The target was a bacterial PIN domain-containing protein, possibly represented here by a single domain. The binder was an antibody Fv, and the site was a largely helical surface mixing hydrophobic and charged side chains.

Target sequence: MPGSVSGPAVLDASAVLAWLRAEPGAEVVETYLDAAVLSAVNLSEVYQKLAQRGVDADRTLRQLRTLGIRAEPVTAADAVTAATLWPATRAAGLSLGDRCCLALATRLDGPAITADTAWTALDVGVTVVPIR

Starting Fv: VH: EVQLQESGPSLVKPSQTLSLTCSVTGDSVLGRHWSWIRKFPGNKLEYMGYITMLGNTVYHPSLKSRISITRDTSKNQYYLQLNSVTTEDTATYYCASYSGKVWGAGTTVTVSS VL: DIVLTQSPATLSVTPGDSVSLSCRASQSIDRYLHWYQQKSHESPRLLIKYATQSLSGIPSRFSGSGSGTDFTLSINSVETEDFGMYFCQQAPGRIRTFGGGTKLEIK

Predicted starting complex, target first:
């Protein structure tokens, strides 16, 4: 039995979009959807990407919530945690949104799920699960 | 509770197009990824393909040249179209949610002249 | 393409026996394997997702194990309602391939 993490999986925007678009790794994302969470910053990124393509982003996000994905606010503590992650993540080019995903995973004691394999080499204090 | 029901012909002639409908109740057809699966005589299952919440499709490579999966949000249905059928396409066809948690009852289609 | 080989093709048992059904993948699929049951005249029923995770409402006598290329569905103390076909399904990748199935039948 896997027993390393106890909290919900935290998806970054790339993981959510990969599942929605049937990109490589979508089935890995599927393993986490039942109880996954999404930072409000990553929710904003997903919304933007869908809207840019002419997709009904409001409907799509409502349907993701029906499947069990919950949005979490960025707290002031999360913002500070995201800032403290900059030294470990700057060389790999992680954005503020990426660091907010990691900060949420830290707060919830859960894995961070991403399509970006660069995260796996980073010492960021949470389990990183690449989808491809 | 999500429920799925297949409908369509039980007999199709070789070289024709097989068209099946899956009626979705208890959820929006936009609410999930939806699959078509078939079971051949001899109890072999084949995953034919699926359509995503966004309308993207993924098909089994052996079927890619003749399969189409589509949907209609106004009727809350999704569809299978399989062109140029042969007797080897005789099977029981199922619609199912992508997760595999919800299945239709299945519809048996015989391809025979 | 990944091929899933299920063995044995048929397993004849007496109710009360404990059994193991095997599924072997042609290359590693990590933990990404599902198990389905299909009884006569019924639709497939998902029993185990991701090698080991039982779905809600599945009797505790069903359990899954394995990772990589070798996976097992175990049924402790087979009951009469358990007879039927069992299929493994590859979950990872874009093609969700099924194994050839194992028929569990009464001896």
């Amino acid at each position: 039995m896997p027993g390393s993490v106890s909290g919900p999986a935290v998806l970054d925007a790339s993981a959510v979009l990969a599942w929605l678009r049937a990109e490589p790794g979508a089935e890995v994302v599927e393993t986490y959807l039942d109880a996954a969470v999404l930072s409000a910053v990553n929710l904003s990124e997903v919304y933007q990407k869908l809207a840019q393509r002419g997709v009904d982003a409001d409907r799509t996000l409502r349907q993701l919530r029906t499947l069990g994905i919950r949005a979490e606010p960025v707290t002031a503590a999360d913002a500070v945690t995201a800032a403290t992650l900059w030294p470990a993540t700057r060389a790999a080019g992680l954005s503020l949104g990426d660091r907010c995903c990691l900060a949420l995973a830290t707060r919830l004691d859960g894995p961070a799920i991403t399509a970006d394999t660069a995260w796996t080499a980073l010492d960021v204090g949470v389990t990183v699960v690449p989808i491809r | 509770e999500v429920q799925l029901q297949e409908s369509g012909p039980s007999l199709v002639k070789p070289s024709q197009t097989l068209s099946l409908t899956c009626s979705v109740t208890g959820d929006s057809v936009l609410g999930r990824h939806w699959s078509w699966i078939r079971k051949f005589p001899g109890n072999k299952l084949e995953y034919m393909g699926y359509i995503t919440m966004l309308g993207n499709t993924v098909y089994h490579p052996s079927l890619k040249s003749r399969i189409s999966i589509t949907r209609d949000t106004s009727k809350n249905q999704y569809y299978l179209q399989l062109n140029s059928v042969t007797t080897e396409d005789t099977a029981t066809y199922y619609c199912a949610s992508y997760s595999g948690k919800v299945w239709g009852a299945g519809t048996t289609v015989t391809v025979s002249s | 393409d990944i091929v899933l080989t299920q063995s044995p093709a048929t397993l004849s048992v007496t109710p009360g026996d404990s059994v193991s059904l095997s599924c072997r993948a042609s290359q590693s699929i990590d933990r990404y394997l599902h198990w389905y049951q299909q009884k006569s005249h019924e639709s497939p029923r998902l029993l185990i997702k991701y090698a080991t995770q039982s779905l809600s409402g599945i009797p505790s006598r069903f359990s899954g194990s394995g990772s990589g290329t070798d996976f097992t569905l175990s049924i402790n103390s087979v009951e009469t309602e358990d007879f039927g076909m069992y299929f493994c399904q590859q979950a990872p990748g874009r093609i969700r391939t099924f194994g050839g199935g194992t028929k569990l039948e009464i001896k």

Binder residues are marked VH or VL and numbered sequentially along each chain, without an antibody numbering scheme; unmarked residues belong to the target. The site comprised W19, L20, R21, E27, E30, T31, L50, R59, T60, Q63, L64 and L67 in helices, and A22, D34 and V55 in loops. Structures were modelled and every effect on binding came from a structure predictor's scoring of the interface, with nothing measured. The starting Fv could not be placed on the target with confidence.

The first mutant carried VH S28R in CDR-H1, where the serine had no assignable contacts. It was inferior to the start by the score. Its pose was also uncertain, leaving no structural explanation.

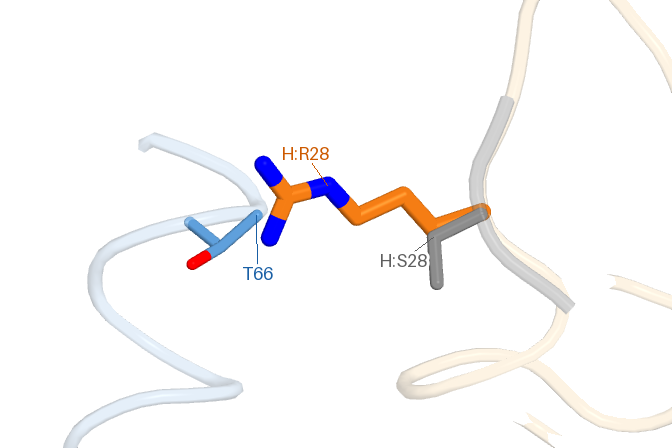
VH S28R near T66, with the old binder overlaid on the new pose, the old side chain gray, the new one orange and target residues blue. Each close-up shows one of several predicted models, with close polar atoms joined by dashes; only those that persist from model to model count as bonds in the text.

VH L54M and VH N56L changed two CDR-H2 residues, neither with known partners. Predicted binding was weaker than at the start. No reliable pose emerged, and the two effects could not be separated.

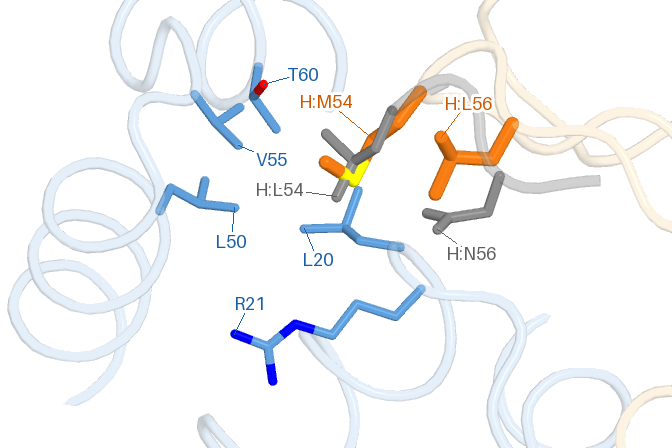
VH L54M and VH N56L with L20, R21, L50, V55 and T60.

VH G31A in CDR-H1 was paired with VH L54F, again at positions without defined contacts. The predicted effect was negative. The placement stayed unresolved, so the added bulk could not be tied to any clash.

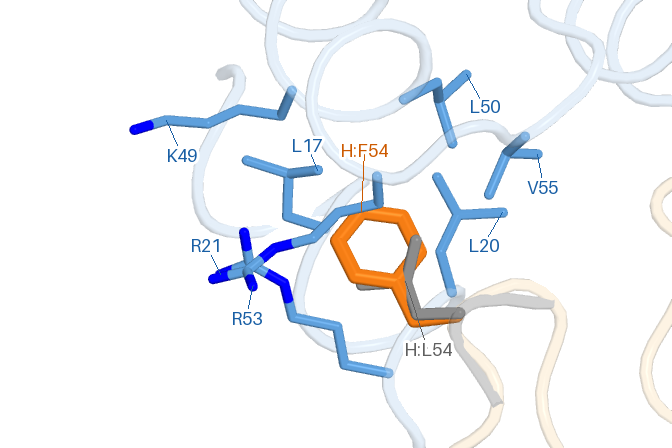
VH L54F with L20, R21, L50 and V55, the old binder overlaid on the new pose.

VH L54I replaced the same unplaced leucine with its isomer. This mutant was predicted to bind more tightly and became the best design so far. It had a confident pose, with the isoleucine against L20, L50, V55 and T60. Branching close to the backbone probably suited the shape of this mostly hydrophobic patch.

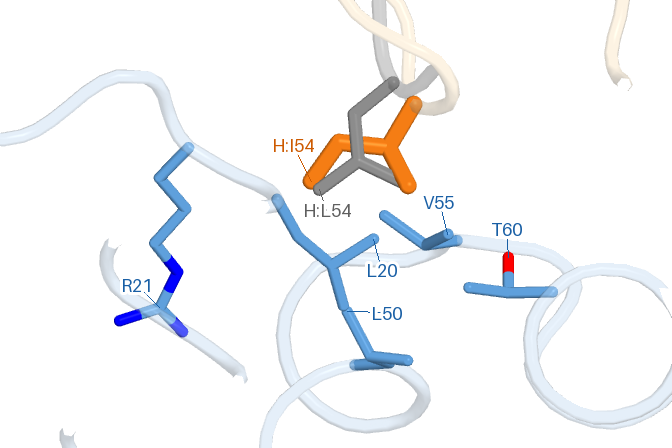
VH L54I among L20, R21, L50, V55 and T60.

VH H33L removed a CDR-H1 histidine that hydrogen-bonded to the W19 backbone and rested on W19 and L20. Predicted binding was far weaker, and the pose became uncertain again. Leucine's side chain cannot hydrogen-bond, which suggested that greasy contact alone was insufficient here.

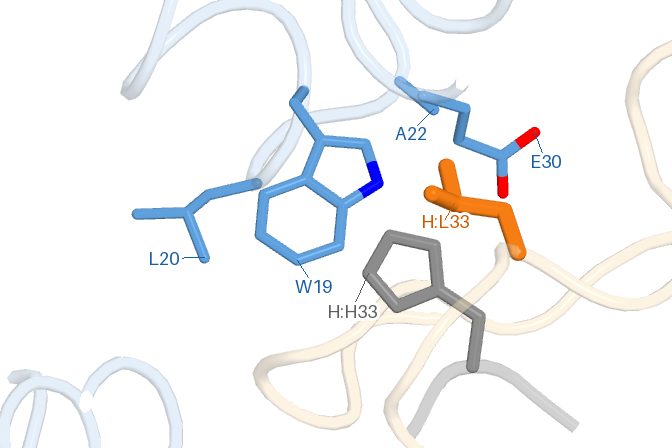
VH H33L beside W19, L20, A22 and E30.

Next came VH M53S with VL Y32F. The CDR-H2 methionine lay against W19, L20, Q63 and L64, and the CDR-L1 tyrosine against V28 and T31. The mutant was far inferior by the score and had no dependable pose. Losing the methionine's long nonpolar chain was a plausible cause, though the tyrosine's hydroxyl went too.

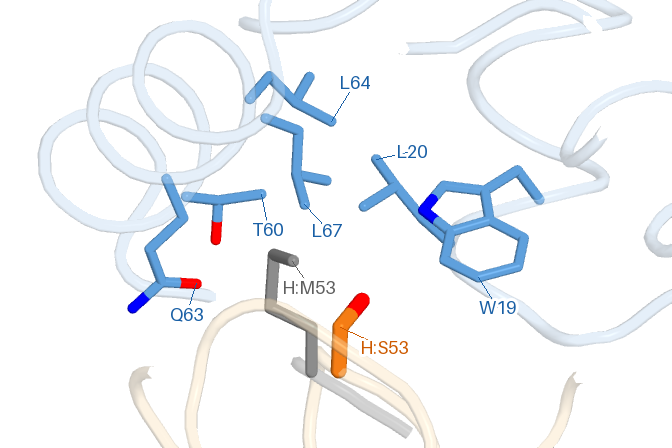
VH M53S with W19, L20, T60, Q63, L64 and L67.

VH T52Y was combined with VH S99N. The CDR-H2 threonine hydrogen-bonded to the L20 backbone and touched L20 and A22, while the CDR-H3 serine only grazed E30. The predicted effect was strongly negative. The Fv could no longer be placed reliably, perhaps because tyrosine was too large for the threonine's close backbone contact, although either mutation could have contributed.

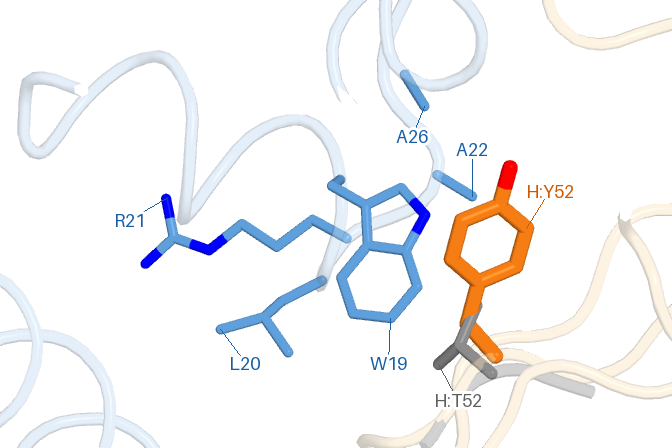
VH T52Y near W19, L20, R21, A22 and A26.

VH Y98R altered a CDR-H3 tyrosine that leaned on E30. Predicted binding was much stronger, and the mutation joined VH L54I in the best design so far. Arginine kept the packing and added a salt bridge to E30. Charge pairing apparently outweighed the loss of a VH N56 hydrogen bond to the R21 backbone and of the VL Y32 contact with V28.

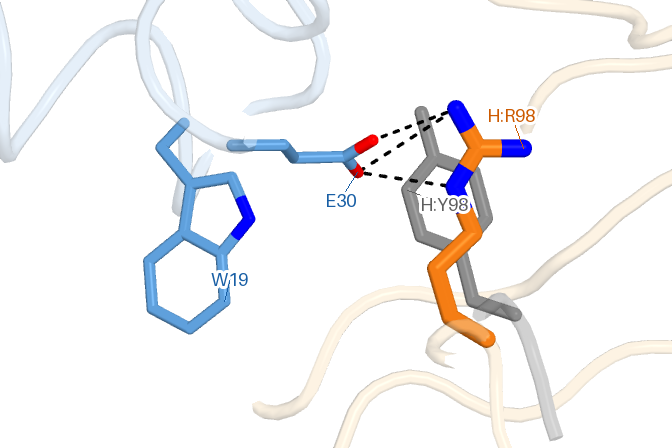
VH Y98R with W19 and E30.

VH N56V and VL Y32M replaced residues touching R21 and T31, respectively. The pair was superior by the score, and both were kept. The valine stayed on R21, while the methionine met E27. VH H33 gained a hydrogen bond to W19, VH M53 contacted L64 and VH I54 contacted L50, though VH T52 left A22. Closer seating of the VH loops may have explained the gain, but neither mutation could be credited alone.

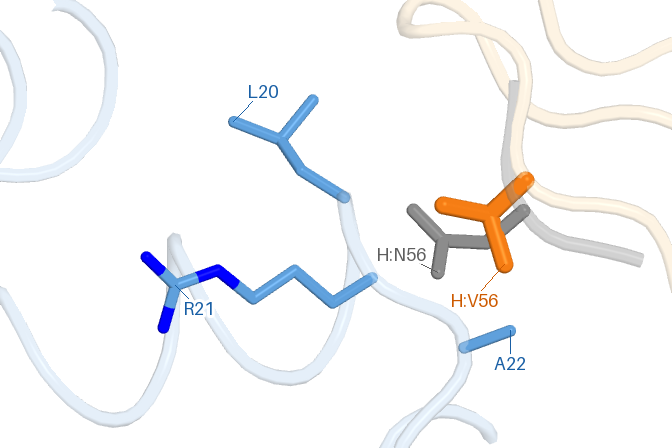
VH N56V alongside L20, R21 and A22.

VH T52P exchanged the threonine that touched L20 and bonded to its backbone. This mutant was predicted to bind much more weakly. Proline lay against R21, and new bonds formed from VH Y50 to the A22 backbone and between the VH I54 and L20 backbones. These apparently did not make up for losing the threonine's bond, a VH H33 bond to W19, and the VH M53 and VH V56 contacts with L64 and R21.

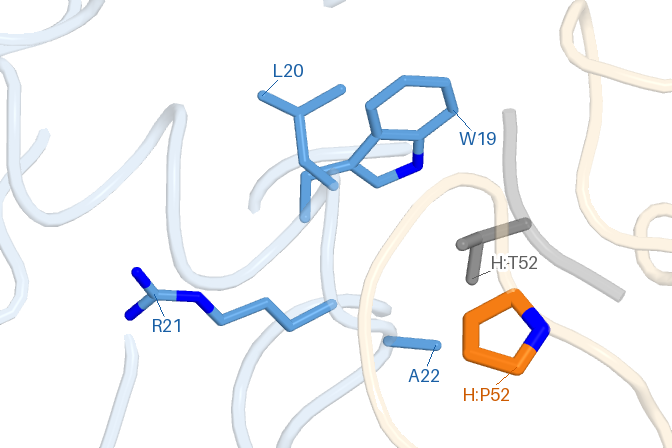
VH T52P with W19, L20, R21 and A22.

VH V56E put an acid in place of the valine resting on R21. It was inferior to the best design so far by the score. Glutamate touched R21 without forming a salt bridge, and VH M53 lost L64 despite small contact gains elsewhere. The charge may have been partly buried without compensation.

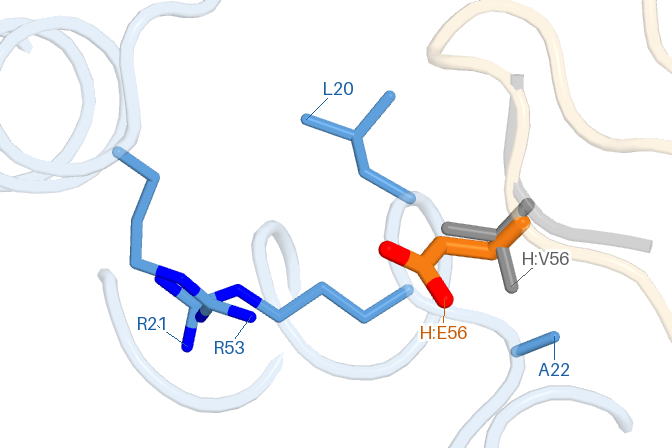
VH V56E near L20, R21, A22 and R53.

VL K49Y changed a framework lysine that formed a salt bridge with D34. Predicted binding was weaker. Tyrosine hardly reached D34, and VH H33 and VH I54 also lost contacts. Removing the charge pair was the likeliest cause.

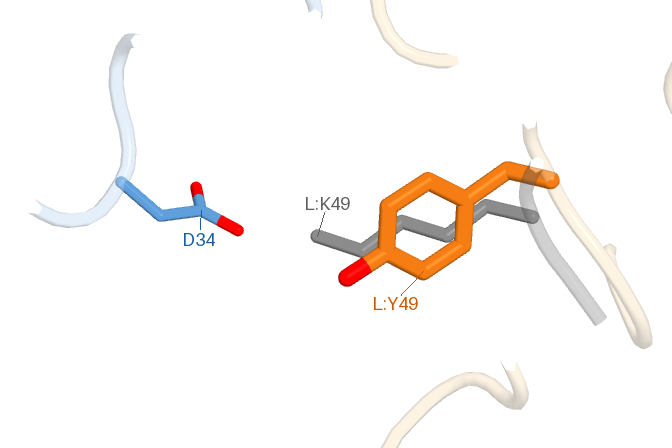
VL K49Y opposite D34.

VL M32S shortened the side chain lying against E27. Predicted binding was essentially unchanged, and the methionine was retained. Serine made no lasting contact, and VH H33 lost one bond to W19, so neither that bond nor the methionine's packing seemed essential.

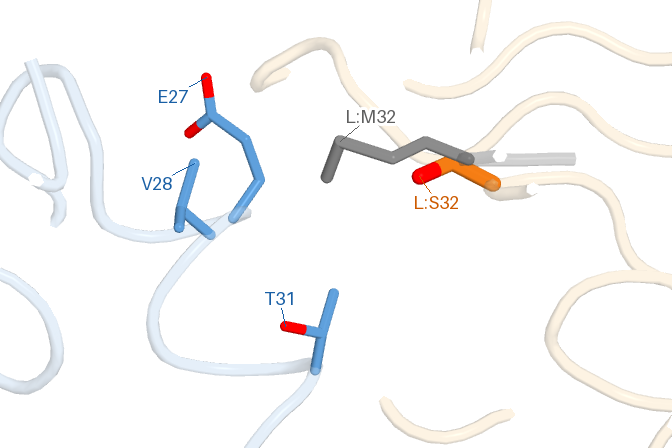
VL M32S with E27, V28 and T31.

VH M53N changed only the methionine spanning W19, L20, Q63 and L64. The predicted effect was large and negative. Asparagine merely brushed W19, L20 and L64, and VH H33 came away from L20. As with the earlier serine, a short polar side chain probably left this hydrophobic surface unfilled.

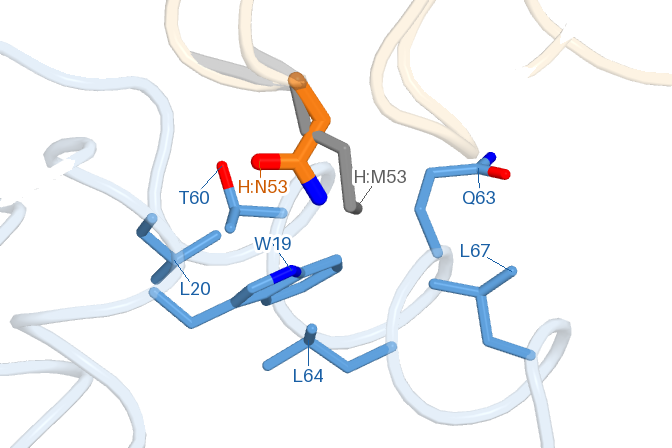
VH M53N among W19, L20, T60, Q63, L64 and L67.

VH G31L and VH T52L replaced a glycine that skimmed Q63 and L67 and the threonine bonded to the L20 backbone. Predicted binding was far weaker. The pose shifted: the leucines met L67 and R21, respectively, VH H33 lost its packing and a bond with W19, and framework VH R71 approached the like-charged R59. The result fitted a need for threonine at VH 52, although bulk at VH 31 could also have displaced the loops.

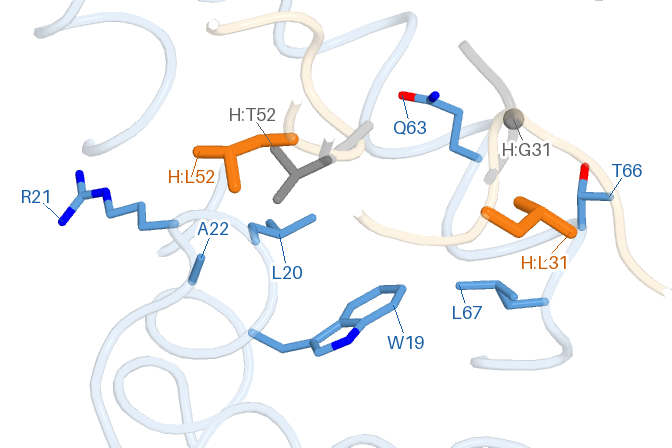
VH T52L and VH G31L with W19, L20, R21, A22, Q63 and L67.

VH L30R and VH R98L changed a CDR-H1 leucine on R59 and the arginine paired with E30. The mutant was far inferior by the score. VH R30 made a backbone hydrogen bond to Q63 but set its charge beside R59, and VH L98 scarcely touched E30. VH H33 lost contacts while VL gained some. Repulsion and the missing salt bridge were both plausible causes.

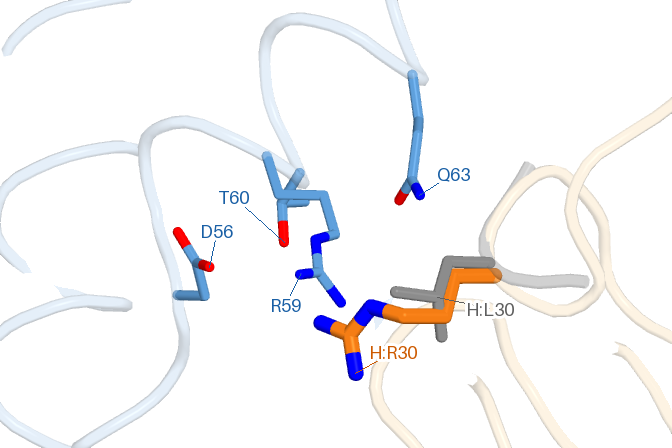
VH L30R near D56, R59, T60 and Q63.

VH L30T was paired with VL R31H, replacing the leucine on R59 and a CDR-L1 arginine with no stable contact. The mutant was predicted to bind more tightly, and both mutations were kept. Threonine stayed on R59, and histidine made no steady contact. VH R98 gained a salt bridge to E27, which may have offset VH R71 nearing R59 and the loss of the VH H33 and VH I54 contacts with L20 and L50. The contacts did not show which mutation was responsible.

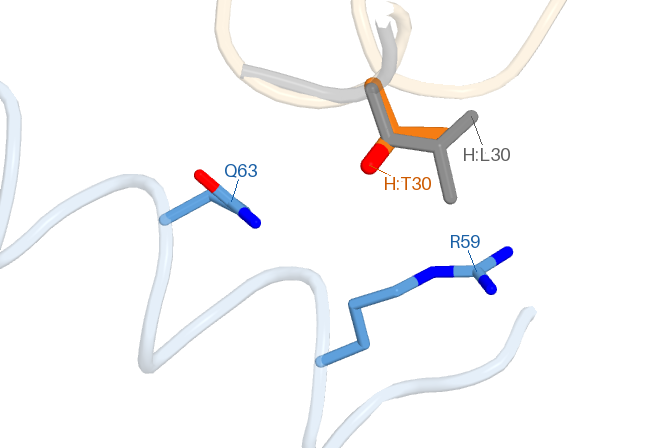
VH L30T beside R59 and Q63.

This mutant was the best overall, with a confident modelled interface and far stronger predicted binding than the start. It carried VH L30T, VH L54I, VH N56V, VH Y98R, VL R31H and VL Y32M.

Final Fv: VH: EVQLQESGPSLVKPSQTLSLTCSVTGDSVTGRHWSWIRKFPGNKLEYMGYITMIGVTVYHPSLKSRISITRDTSKNQYYLQLNSVTTEDTATYYCASRSGKVWGAGTTVTVSS VL: DIVLTQSPATLSVTPGDSVSLSCRASQSIDHMLHWYQQKSHESPRLLIKYATQSLSGIPSRFSGSGSGTDFTLSINSVETEDFGMYFCQQAPGRIRTFGGGTKLEIK

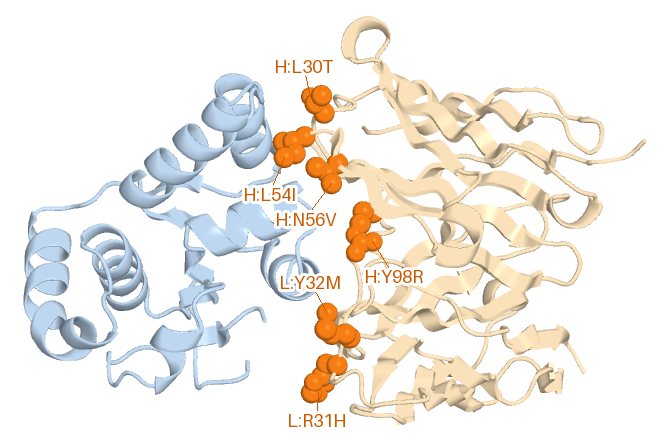
The final complex, with the target pale blue, the binder pale orange and side chains differing from the start as orange spheres.

The predictions favored a hydrophobic core held by hydrogen bonds to the target's backbone. VH 53 needed a long nonpolar side chain, with methionine covering W19, L20, Q63, L64 and L67, and VH 54 suited isoleucine against L20 and V55. VH H33 and VH T52 supplied the bonds to the W19 and L20 backbones, and every mutant replacing either fared much worse.

Around this core, the predictions favored positive charge facing the acids, most clearly VH R98 at E27 and E30 and VL K49 at D34. VL R96 and VH K101 also paired with E30 and D34 but were never varied. Uncharged side chains were preferred beside the target's arginines, with VH V56 on R21 and, less certainly, VH T30 on R59, while VL 32 tolerated methionine or serine. The changes to avoid were short polar residues at VH 53, loss of either backbone-binding side chain, glutamate at VH 56, removal of the charges at VH 98 or VL 49, and possibly extra positive charge near R59.